# A Nanobody Against the Helical Face of an Ornithine Acetyltransferase

A cysteine sits on the face of a short helix, between two glycines that leave the backbone beside it exposed. This site belongs to the bifunctional ornithine acetyltransferase/N-acetylglutamate synthase of a Chloroflexota bacterium, and the sequence used may be a single domain of the enzyme.

Target: MITVRVGGAASHSEASLAARSVASSSLVKTAIHGGDPNWGRIVCALGYSGAEMAIDRLHLSIGGMVVFERGGGVEVDLGAVRHAFEQPEIEIVATLGIGDGIAEAWGCDLSEEYVRINADYTT

Starting nanobody: QVQLVESGGGSVQAGGSLRLSCAASGYTDGIRFMGWFRQAPGKEREGVAALFLIGGRTYYADSVKGRFTVSLDNAKNTVYLQMNSLKPEDTALYYCAAYRDDGSSSSPSSQFQYWGQGTQVTVSA

Folding the sequences together gives this model.
Amino acid sequence: MITVRVGGAASHSEASLAARSVASSSLVKTAIHGGDPNWGRIVCALGYSGAEMAIDRLHLSIGGMVVFERGGGVEVDLGAVRHAFEQPEIEIVATLGIGDGIAEAWGCDLSEEYVRINADYTT
Amino acid sequence: QVQLVESGGGSVQAGGSLRLSCAASGYTDGIRFMGWFRQAPGKEREGVAALFLIGGRTYYADSVKGRFTVSLDNAKNTVYLQMNSLKPEDTALYYCAAYRDDGSSSSPSSQFQYWGQGTQVTVSA
């Protein structure tokens, strides 16, 4: 289960667009299930959403770990990543730096069917 | 493996305009977005603008919205920053940066992967 919380958006509607874009991104889901705290894929999903953001104020965390701030990625401890990504729910928090709009969205995990198909391809 | 080269910096009076260029070369397949950053003396580096290569969406810092425009020339792999209505507080060393992701699963990068050397912009009162 991936929970996406977006704050600092221009409106609730824009926060919702951003949250749903991240929650539905197959590339973000794949990175998380592979243990990769890939802030770049989250930034891409936010950029695709159409929500306004202040790139210098954008702040991202995954599983409680800051991965992006002040326009750039942040180094993370790989041991902390492994622990956080083993949890049944993983939280992504994005602060867009524009206003007071907030929203949440929930991404289904890669379904067991989707995950099985991908695992078969990689063997 | 990606090289970024900035150009177009210089000195201008307040209210003037400059156009910065960032040419990308080398293995550029998989660049997802490019950004402009700036750093004034004694200050932290800050993001100015970003351009997403797929879809062409652009994002700006609040301090430059309405004055700066980022654009892409796909044929030249070159990103531009058009800076209008320049103010003395825009004085800084301007950097181009790129994020590359070819879809493979093992790049836990905590930073933009590629940076240019920077070009100086000076705006006098």
């Amino acid at each position: 289960m991936i929970t996406v919380r977006v704050g600092g958006a221009a409106s609730h509607s824009e926060a919702s667009l951003a949250a749903r874009s991240v929650a539905s991104s197959s590339l973000v889901k794949t990175a998380i299930h592979g243990g990769d705290p890939n802030w770049g894929r989250i930034v891409c999903a936010l950029g695709y959403s159409g929500a306004e953001m202040a790139i210098d104020r954008l702040h991202l965390s995954i599983g409680g770990m800051v991965v992006f701030e002040r326009g750039g990625g942040v180094e993370v401890d790989l041991g902390a990543v492994r622990h956080a990504f083993e949890q049944p729910e993983i939280e992504i928090v994005a602060t867009l730096g524009i206003g007071d709009g907030i929203a949440e969205a929930w991404g289904c995990d890669l379904s067991e069917e989707y995950v099985r198909i991908n695992a078969d391809y990689t063997t | 493996q990606v090289q970024l080269v900035e150009s177009g910096g210089g000195s201008v009076q307040a209210g003037g305009s400059l156009r910065l260029s960032c040419a990308a070369s080398g293995y550029t397949d998989g660049i997802r977005f490019m950004g402009w950053f700036r750093q004034a003396p004694g200050k932290e580096r800050e993001g100015v603008a970003a351009l997403f290569l797929i879809g062409g969406r652009t994002y700006y810092a609040d301090s430059v919205k309405g004055r700066f425009t980022v654009s892409l020339d796909n044929a030249k792999n070159t990103v531009y920053l058009q800076m209008n209505s320049l103010k003395p507080e825009d004085t800084a060393l301007y950097y181009c940066a790129a994020y590359r992701d070819d879809g493979s699963s093992s790049s836990p990068s905590s930073q933009f992967q590629y940076w240019g050397q920077g070009t100086q912009v000076t705006v006098s009162a």

All structures and binding outcomes here come from computation, and none is measured. Numbering is sequential along each chain and follows no antibody scheme. Target residues are labelled as such; all others belong to the nanobody. Each mutant is built on and compared with the template, the best design so far.

## The helix face and the CDR3 flank

The combination of F33Y, F52L, Y99F and P108K is expected to weaken binding. In the template, F33 of CDR1 lies against target W39, V43 and C44, while F52 of CDR2 covers target V43, C44, G47 and M53. In CDR3, Y99 hydrogen-bonds to target N38, and P108 grazes target D36. The mutant has no reliable pose, and the loss cannot be assigned to any one mutation.

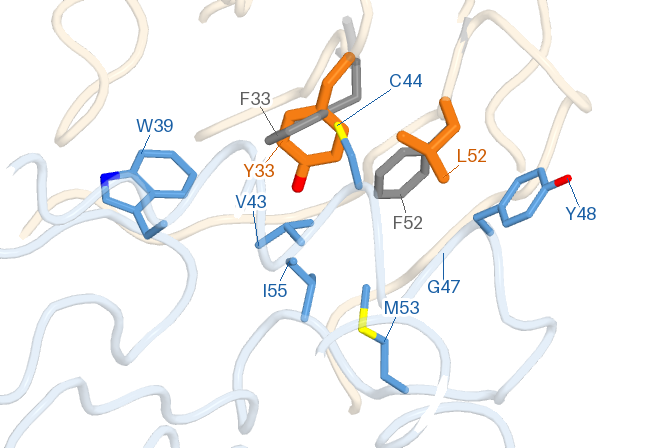
F33Y and F52L near target W39, V43, C44 and M53, with old side chains gray, new ones orange and target residues blue. Only one of the repeated predictions is pictured each time, with dashes for its possible hydrogen bonds; the discussion ignores those that don't recur across predictions.

Evaluated together, F33L and Q111S hurt predicted binding. Q111 of CDR3 only skims target W39 and E75, so the likelier cause is the loss of the broad, flat ring at 33. Without a dependable model of the complex, this remains an inference.

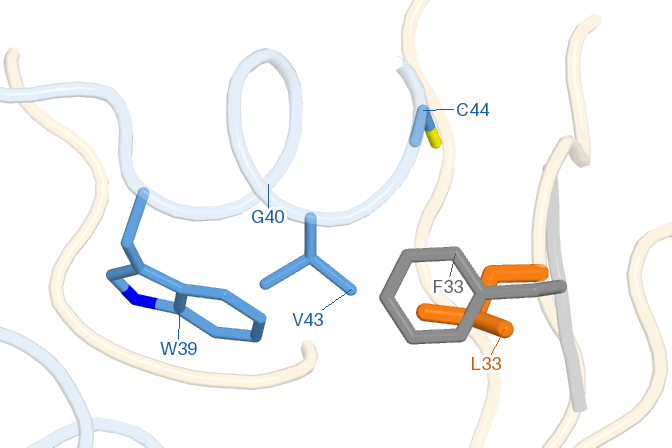
F33L beside target W39, G40, V43 and C44.

For the G30N and F112L mutant, the result is a predicted gain over the template. Position 30 in CDR1 makes no lasting contact in either form. In CDR3, F112 rests on target G72, whereas leucine just reaches target N38. Y99 gains contact with target C44, but both it and F33 lose target W39. These exchanges do not clearly explain the gain. Both mutations enter the template.

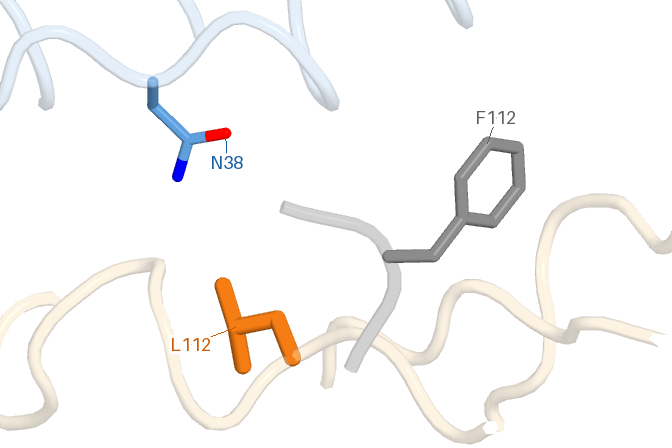
F112L near target N38, with the old binder laid onto the new pose.

Carrying R32G, Q111G, L112Y and Q113L, the complex is predicted to be about as stable as the template. R32 of CDR1 gives up its packing on target C44, while G111 gains a backbone hydrogen bond to target W39. Y112 finds no steady partner, and L113 in CDR3 lies against target W39 as glutamine does. Gains and losses may cancel, and the template is unchanged.

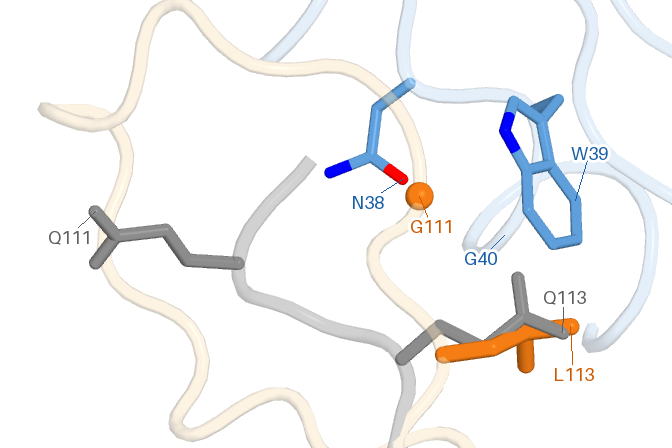
Q111G and Q113L near target N38, W39 and G40, with the old binder laid onto the new pose.

## CDR2 and CDR3 along the helix

Together, F33T, F52S, Y59F and G103E are expected to weaken binding greatly. Two rings on the helix become small polar groups. Y59 of CDR2 loses the hydroxyl that bonds to the backbone of target G47 and A51, and glutamate replaces a CDR3 glycine close to target L27 and R41. No credible pose emerges. Lost nonpolar surface is a plausible cause, though nothing isolates it.

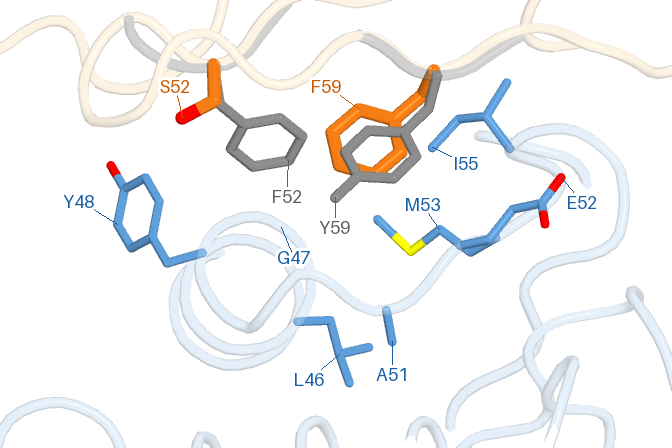
Y59F and F52S near target G47, Y48 and M53, with the mutant laid onto the template's pose.

Evaluated alone, Y59G severely hurts predicted binding. Besides making hydrogen bonds, the tyrosine spreads over target G47, E52 and M53, where the helix runs into a loop. Glycine supplies none of this and makes the backbone more flexible, and the mutant lacks a trustworthy pose. The side chain evidently matters, but this mutation cannot separate ring from hydroxyl.

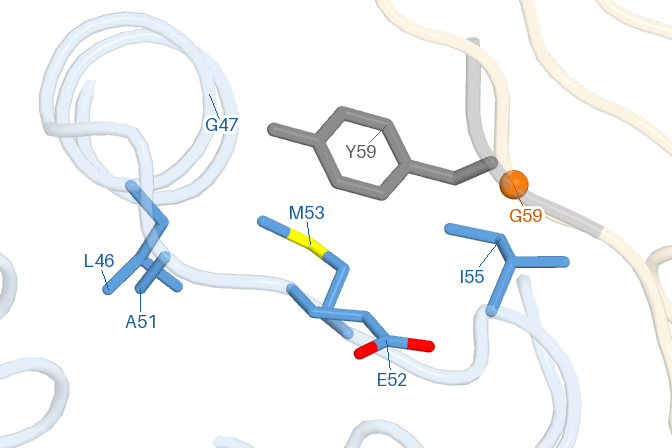
Y59G beside target G47, A51, E52 and M53.

With S109N, the result is predicted parity with the template. Serine at this CDR3 position brushes target D36, and asparagine brushes target D36 and P37. Exchanging small polar groups at the rim appears to matter little, and serine stays.

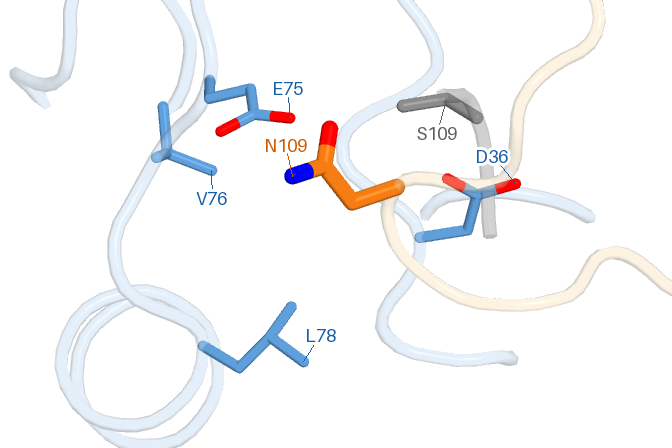
S109N near target D36 and E75, with the old binder laid onto the new pose.

Carrying Y99Q and S109R, the complex appears far less stable in the prediction and has no well-defined pose. Y99 lies over target G40 and C44 and hydrogen-bonds to target N38 and the backbone of target R41. Glutamine can form hydrogen bonds but offers no ring to lay on the helix. The bulky arginine at 109 may also contribute.

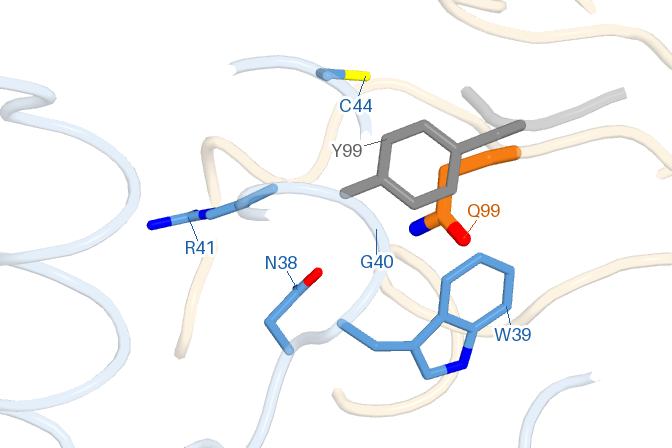
Y99Q beside target N38, G40, R41 and C44.

Y99R by itself is expected to weaken binding sharply, again without a reliable pose. Changing position 99 is therefore enough to upset the modelled interface. A flexible, charged chain probably covers target G40 and C44 poorly, and it would bring positive charge close to target R41.

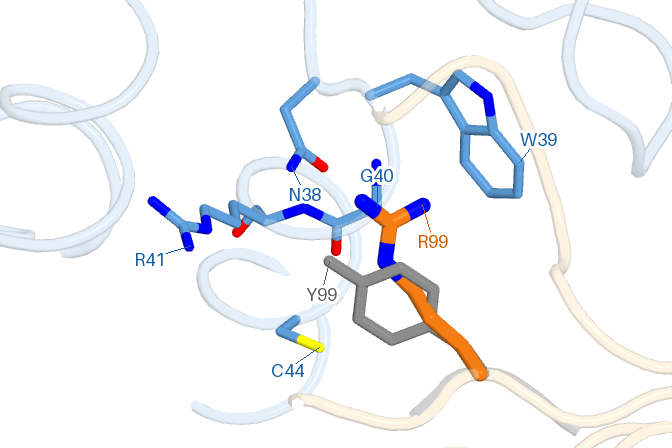
Y99R near target G40, R41 and C44, with the mutant laid onto the template's pose.

When F52V, Y59V, D101Y and Q113I are evaluated together, predicted binding suffers badly. The valines shorten both CDR2 rings, D101Y removes a salt bridge between CDR3 and target R41, and Q113I alters a contact with target W39. No dependable pose remains to show which change costs most.

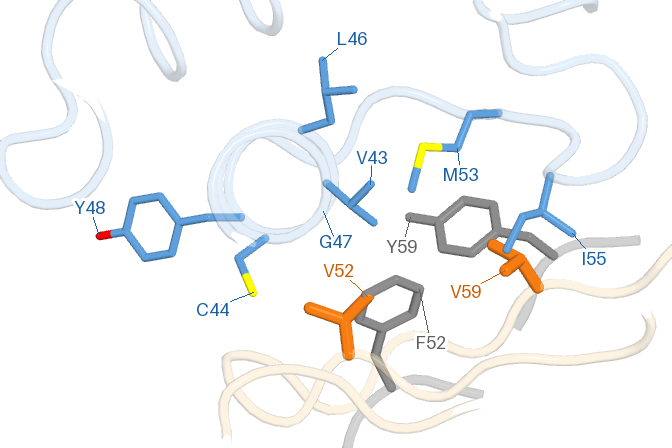
Y59V and F52V near target V43, C44, G47 and M53.

## Around target C44

For the F52M mutant, the result is a large predicted gain. Phenylalanine touches target V43, C44, G47, Y48 and M53, while methionine keeps only target C44. Y59 also loses contacts, but F33 now lies against target W39 and G40, and framework R45 hydrogen-bonds to the backbone of target G71. A flexible, unbranched side chain may let its neighbours settle better, which the branched leucine and valine or the short serine might not do. Those were tried only in combinations, however. F52M joins the template.

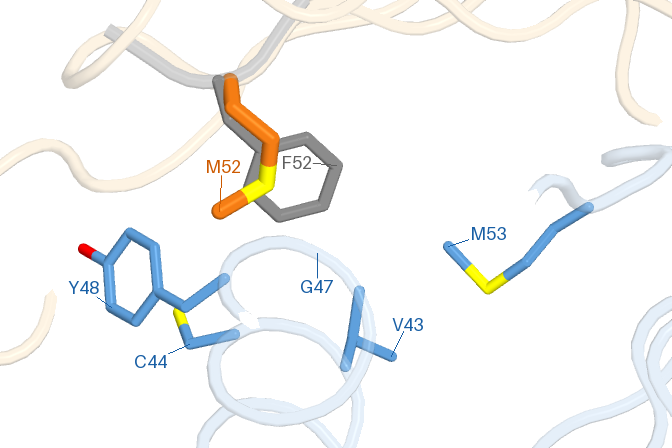
F52M beside target V43, C44, G47, Y48 and M53.

Carrying R32Y and R57F, the complex is predicted to be much less stable. Y32 packs on target G40 and C44 and bonds to the backbone of the former. In CDR2, F57 adds target G47 to the arginine's contact with target G50. Yet the pose shifts: F33 loses target G40 and C44, and R45 loses its bond to target G71. The new rings seem to gain contacts at the expense of more useful ones.

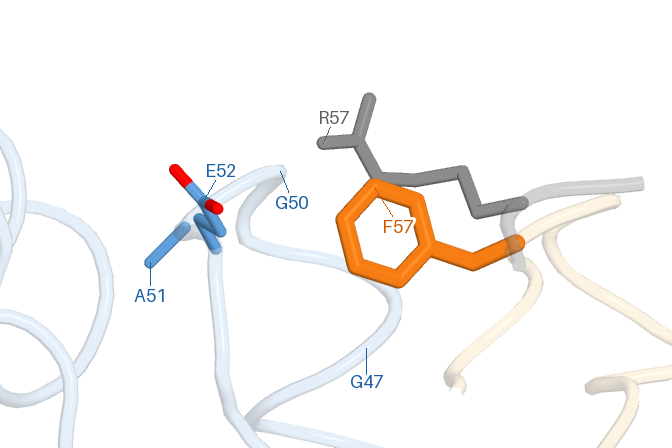
R57F near target G47, G50, A51 and E52.

R32G alone is expected to weaken binding greatly. Arginine packs on target C44, which glycine hardly reaches. F33 also loses target G40, and R45 leaves target G71, suggesting that R32 helps seat this template. The same mutation appeared in an earlier, neutral combination, so its cost probably depends on the accompanying mutations or on the residue at 52.

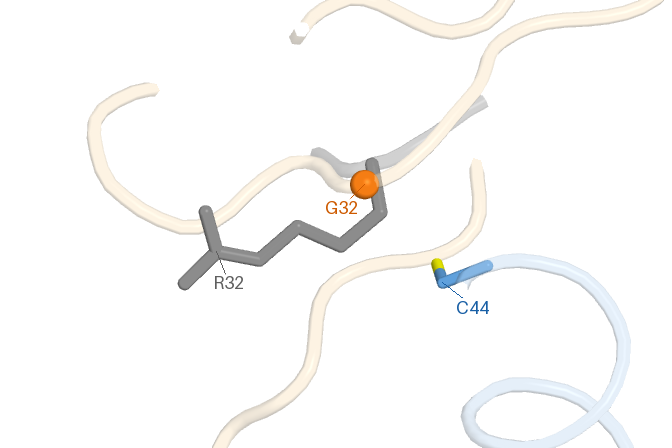
R32G beside target C44.

## The start of the helix and its adjoining loop

Evaluated as a set, Y59F, Y99F, S107F and L112Q help predicted binding. F59 keeps target M53 and adds target G47. F99 gives up the hydrogen bond to target N38 and lies on target G40 and C44, while Q112, unlike leucine, bonds to target N38. Position 107 in CDR3 has no steady contact before or after. Elsewhere, S109 bonds to target D36 and R57 to the backbone of target A51.

No single mutation can claim the gain, but both hydroxyls are dispensable here, even though Y59F and Y99F each featured in an earlier losing mutant. All four mutations pass into the template.

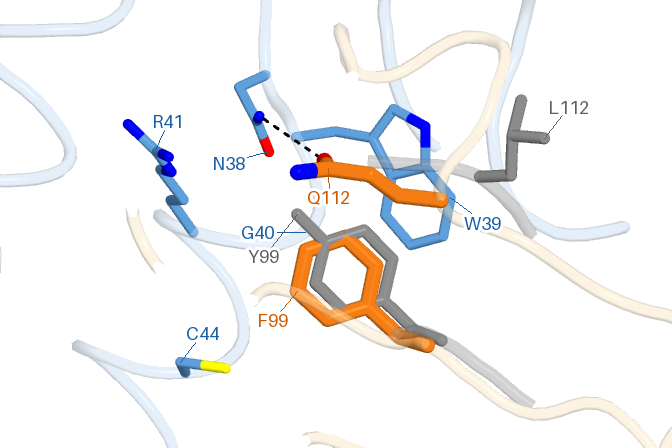
Y99F and L112Q near target N38, G40, R41 and C44.

For F99N with G103E, the result is a large predicted loss. N99 touches target W39 and G40 but not target C44, and E103 only skims target L27 and R41, as glycine does. F33 loses target G40 and C44, and S104 of CDR3 loses its backbone bond to target R41. This fits a need for a ring at 99, although glutamate may also disturb the loop.

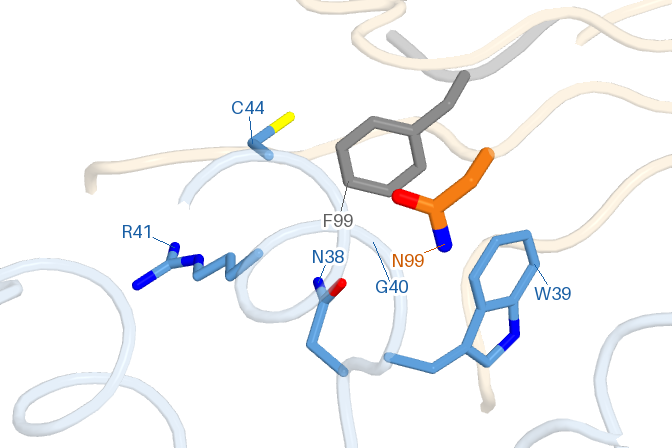
F99N beside target W39, G40, R41 and C44.

Carrying D101Q, the modelled complex appears far less stable. Aspartate packs against target R41 and forms a salt bridge with it, whereas the neutral, longer glutamine lies against target L27. R32 and F33 both lose target C44, so the charge pair probably helps hold the wider interface in register.

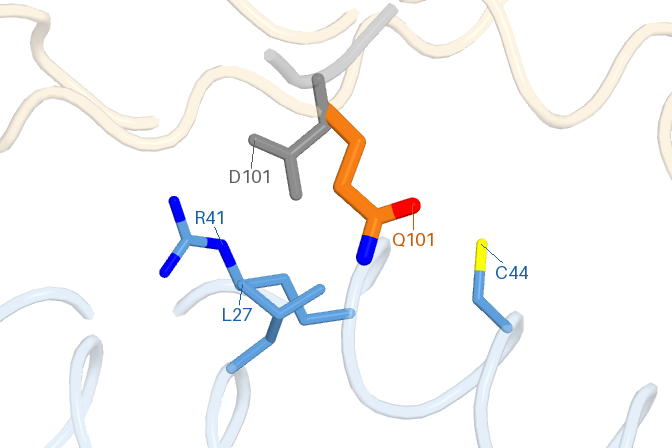
D101Q near target L27, R41 and C44.

F33S is expected to weaken binding severely. Phenylalanine spans target W39, G40, V43 and C44, while serine scarcely reaches the cysteine. The pose shifts, with R32 losing target C44 and framework F37 and E44 losing their packing on target G72 and R70. The ring appears to be an anchor, consistent with the losses in mutants bearing tyrosine, leucine or threonine here.

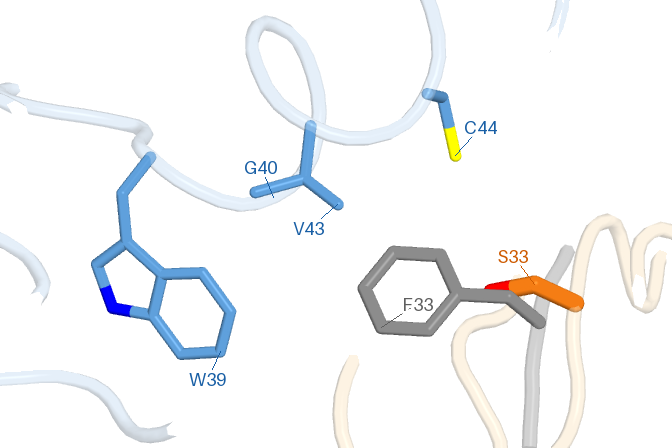
F33S beside target W39, G40, V43 and C44.

## What the site asks of a binder

The best design carries G30N, F52M, Y59F, Y99F, S107F and F112Q. Its interface is modelled with confidence, and its predicted binding is far better than that of the starting nanobody.

Final nanobody: QVQLVESGGGSVQAGGSLRLSCAASGYTDNIRFMGWFRQAPGKEREGVAALMLIGGRTFYADSVKGRFTVSLDNAKNTVYLQMNSLKPEDTALYYCAAFRDDGSSSFPSSQQQYWGQGTQVTVSA

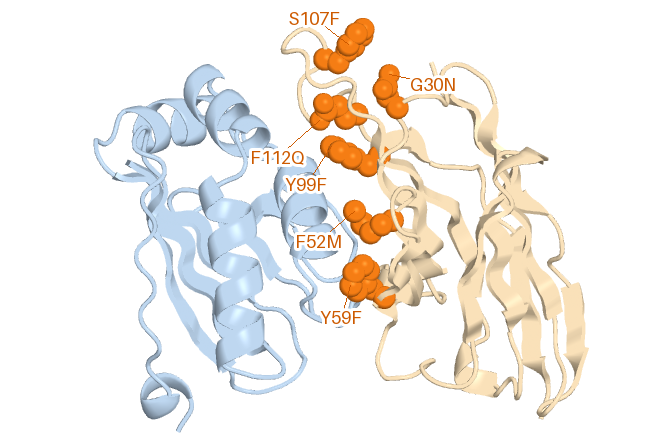
The final complex, with the target pale blue, the binder pale orange and side chains that differ from the start as orange spheres.

The predictions favor nonpolar cover for the helix face around target G40, C44 and G47, whose glycines leave room for flat rings. Phenylalanine suits position 33, aromatic rings suit 59 and 99, and flexible methionine is preferred to phenylalanine at 52. R32 adds packing on target C44.

Around this core, they favor aspartate at 101, paired with target R41. Polar S109 and Q112 meet target D36 and N38, and framework residues 44 to 47 hold the target loop at R70 and G71, though the individual worth of these contacts is not established.

The changes to avoid, by these predictions, are small or polar replacements for the rings at 33, 59 and 99, positive charge at 99, loss of the charge at 101, and aromatics at 32 and 57 together. Once methionine occupies 52, glycine at 32 is also disfavored.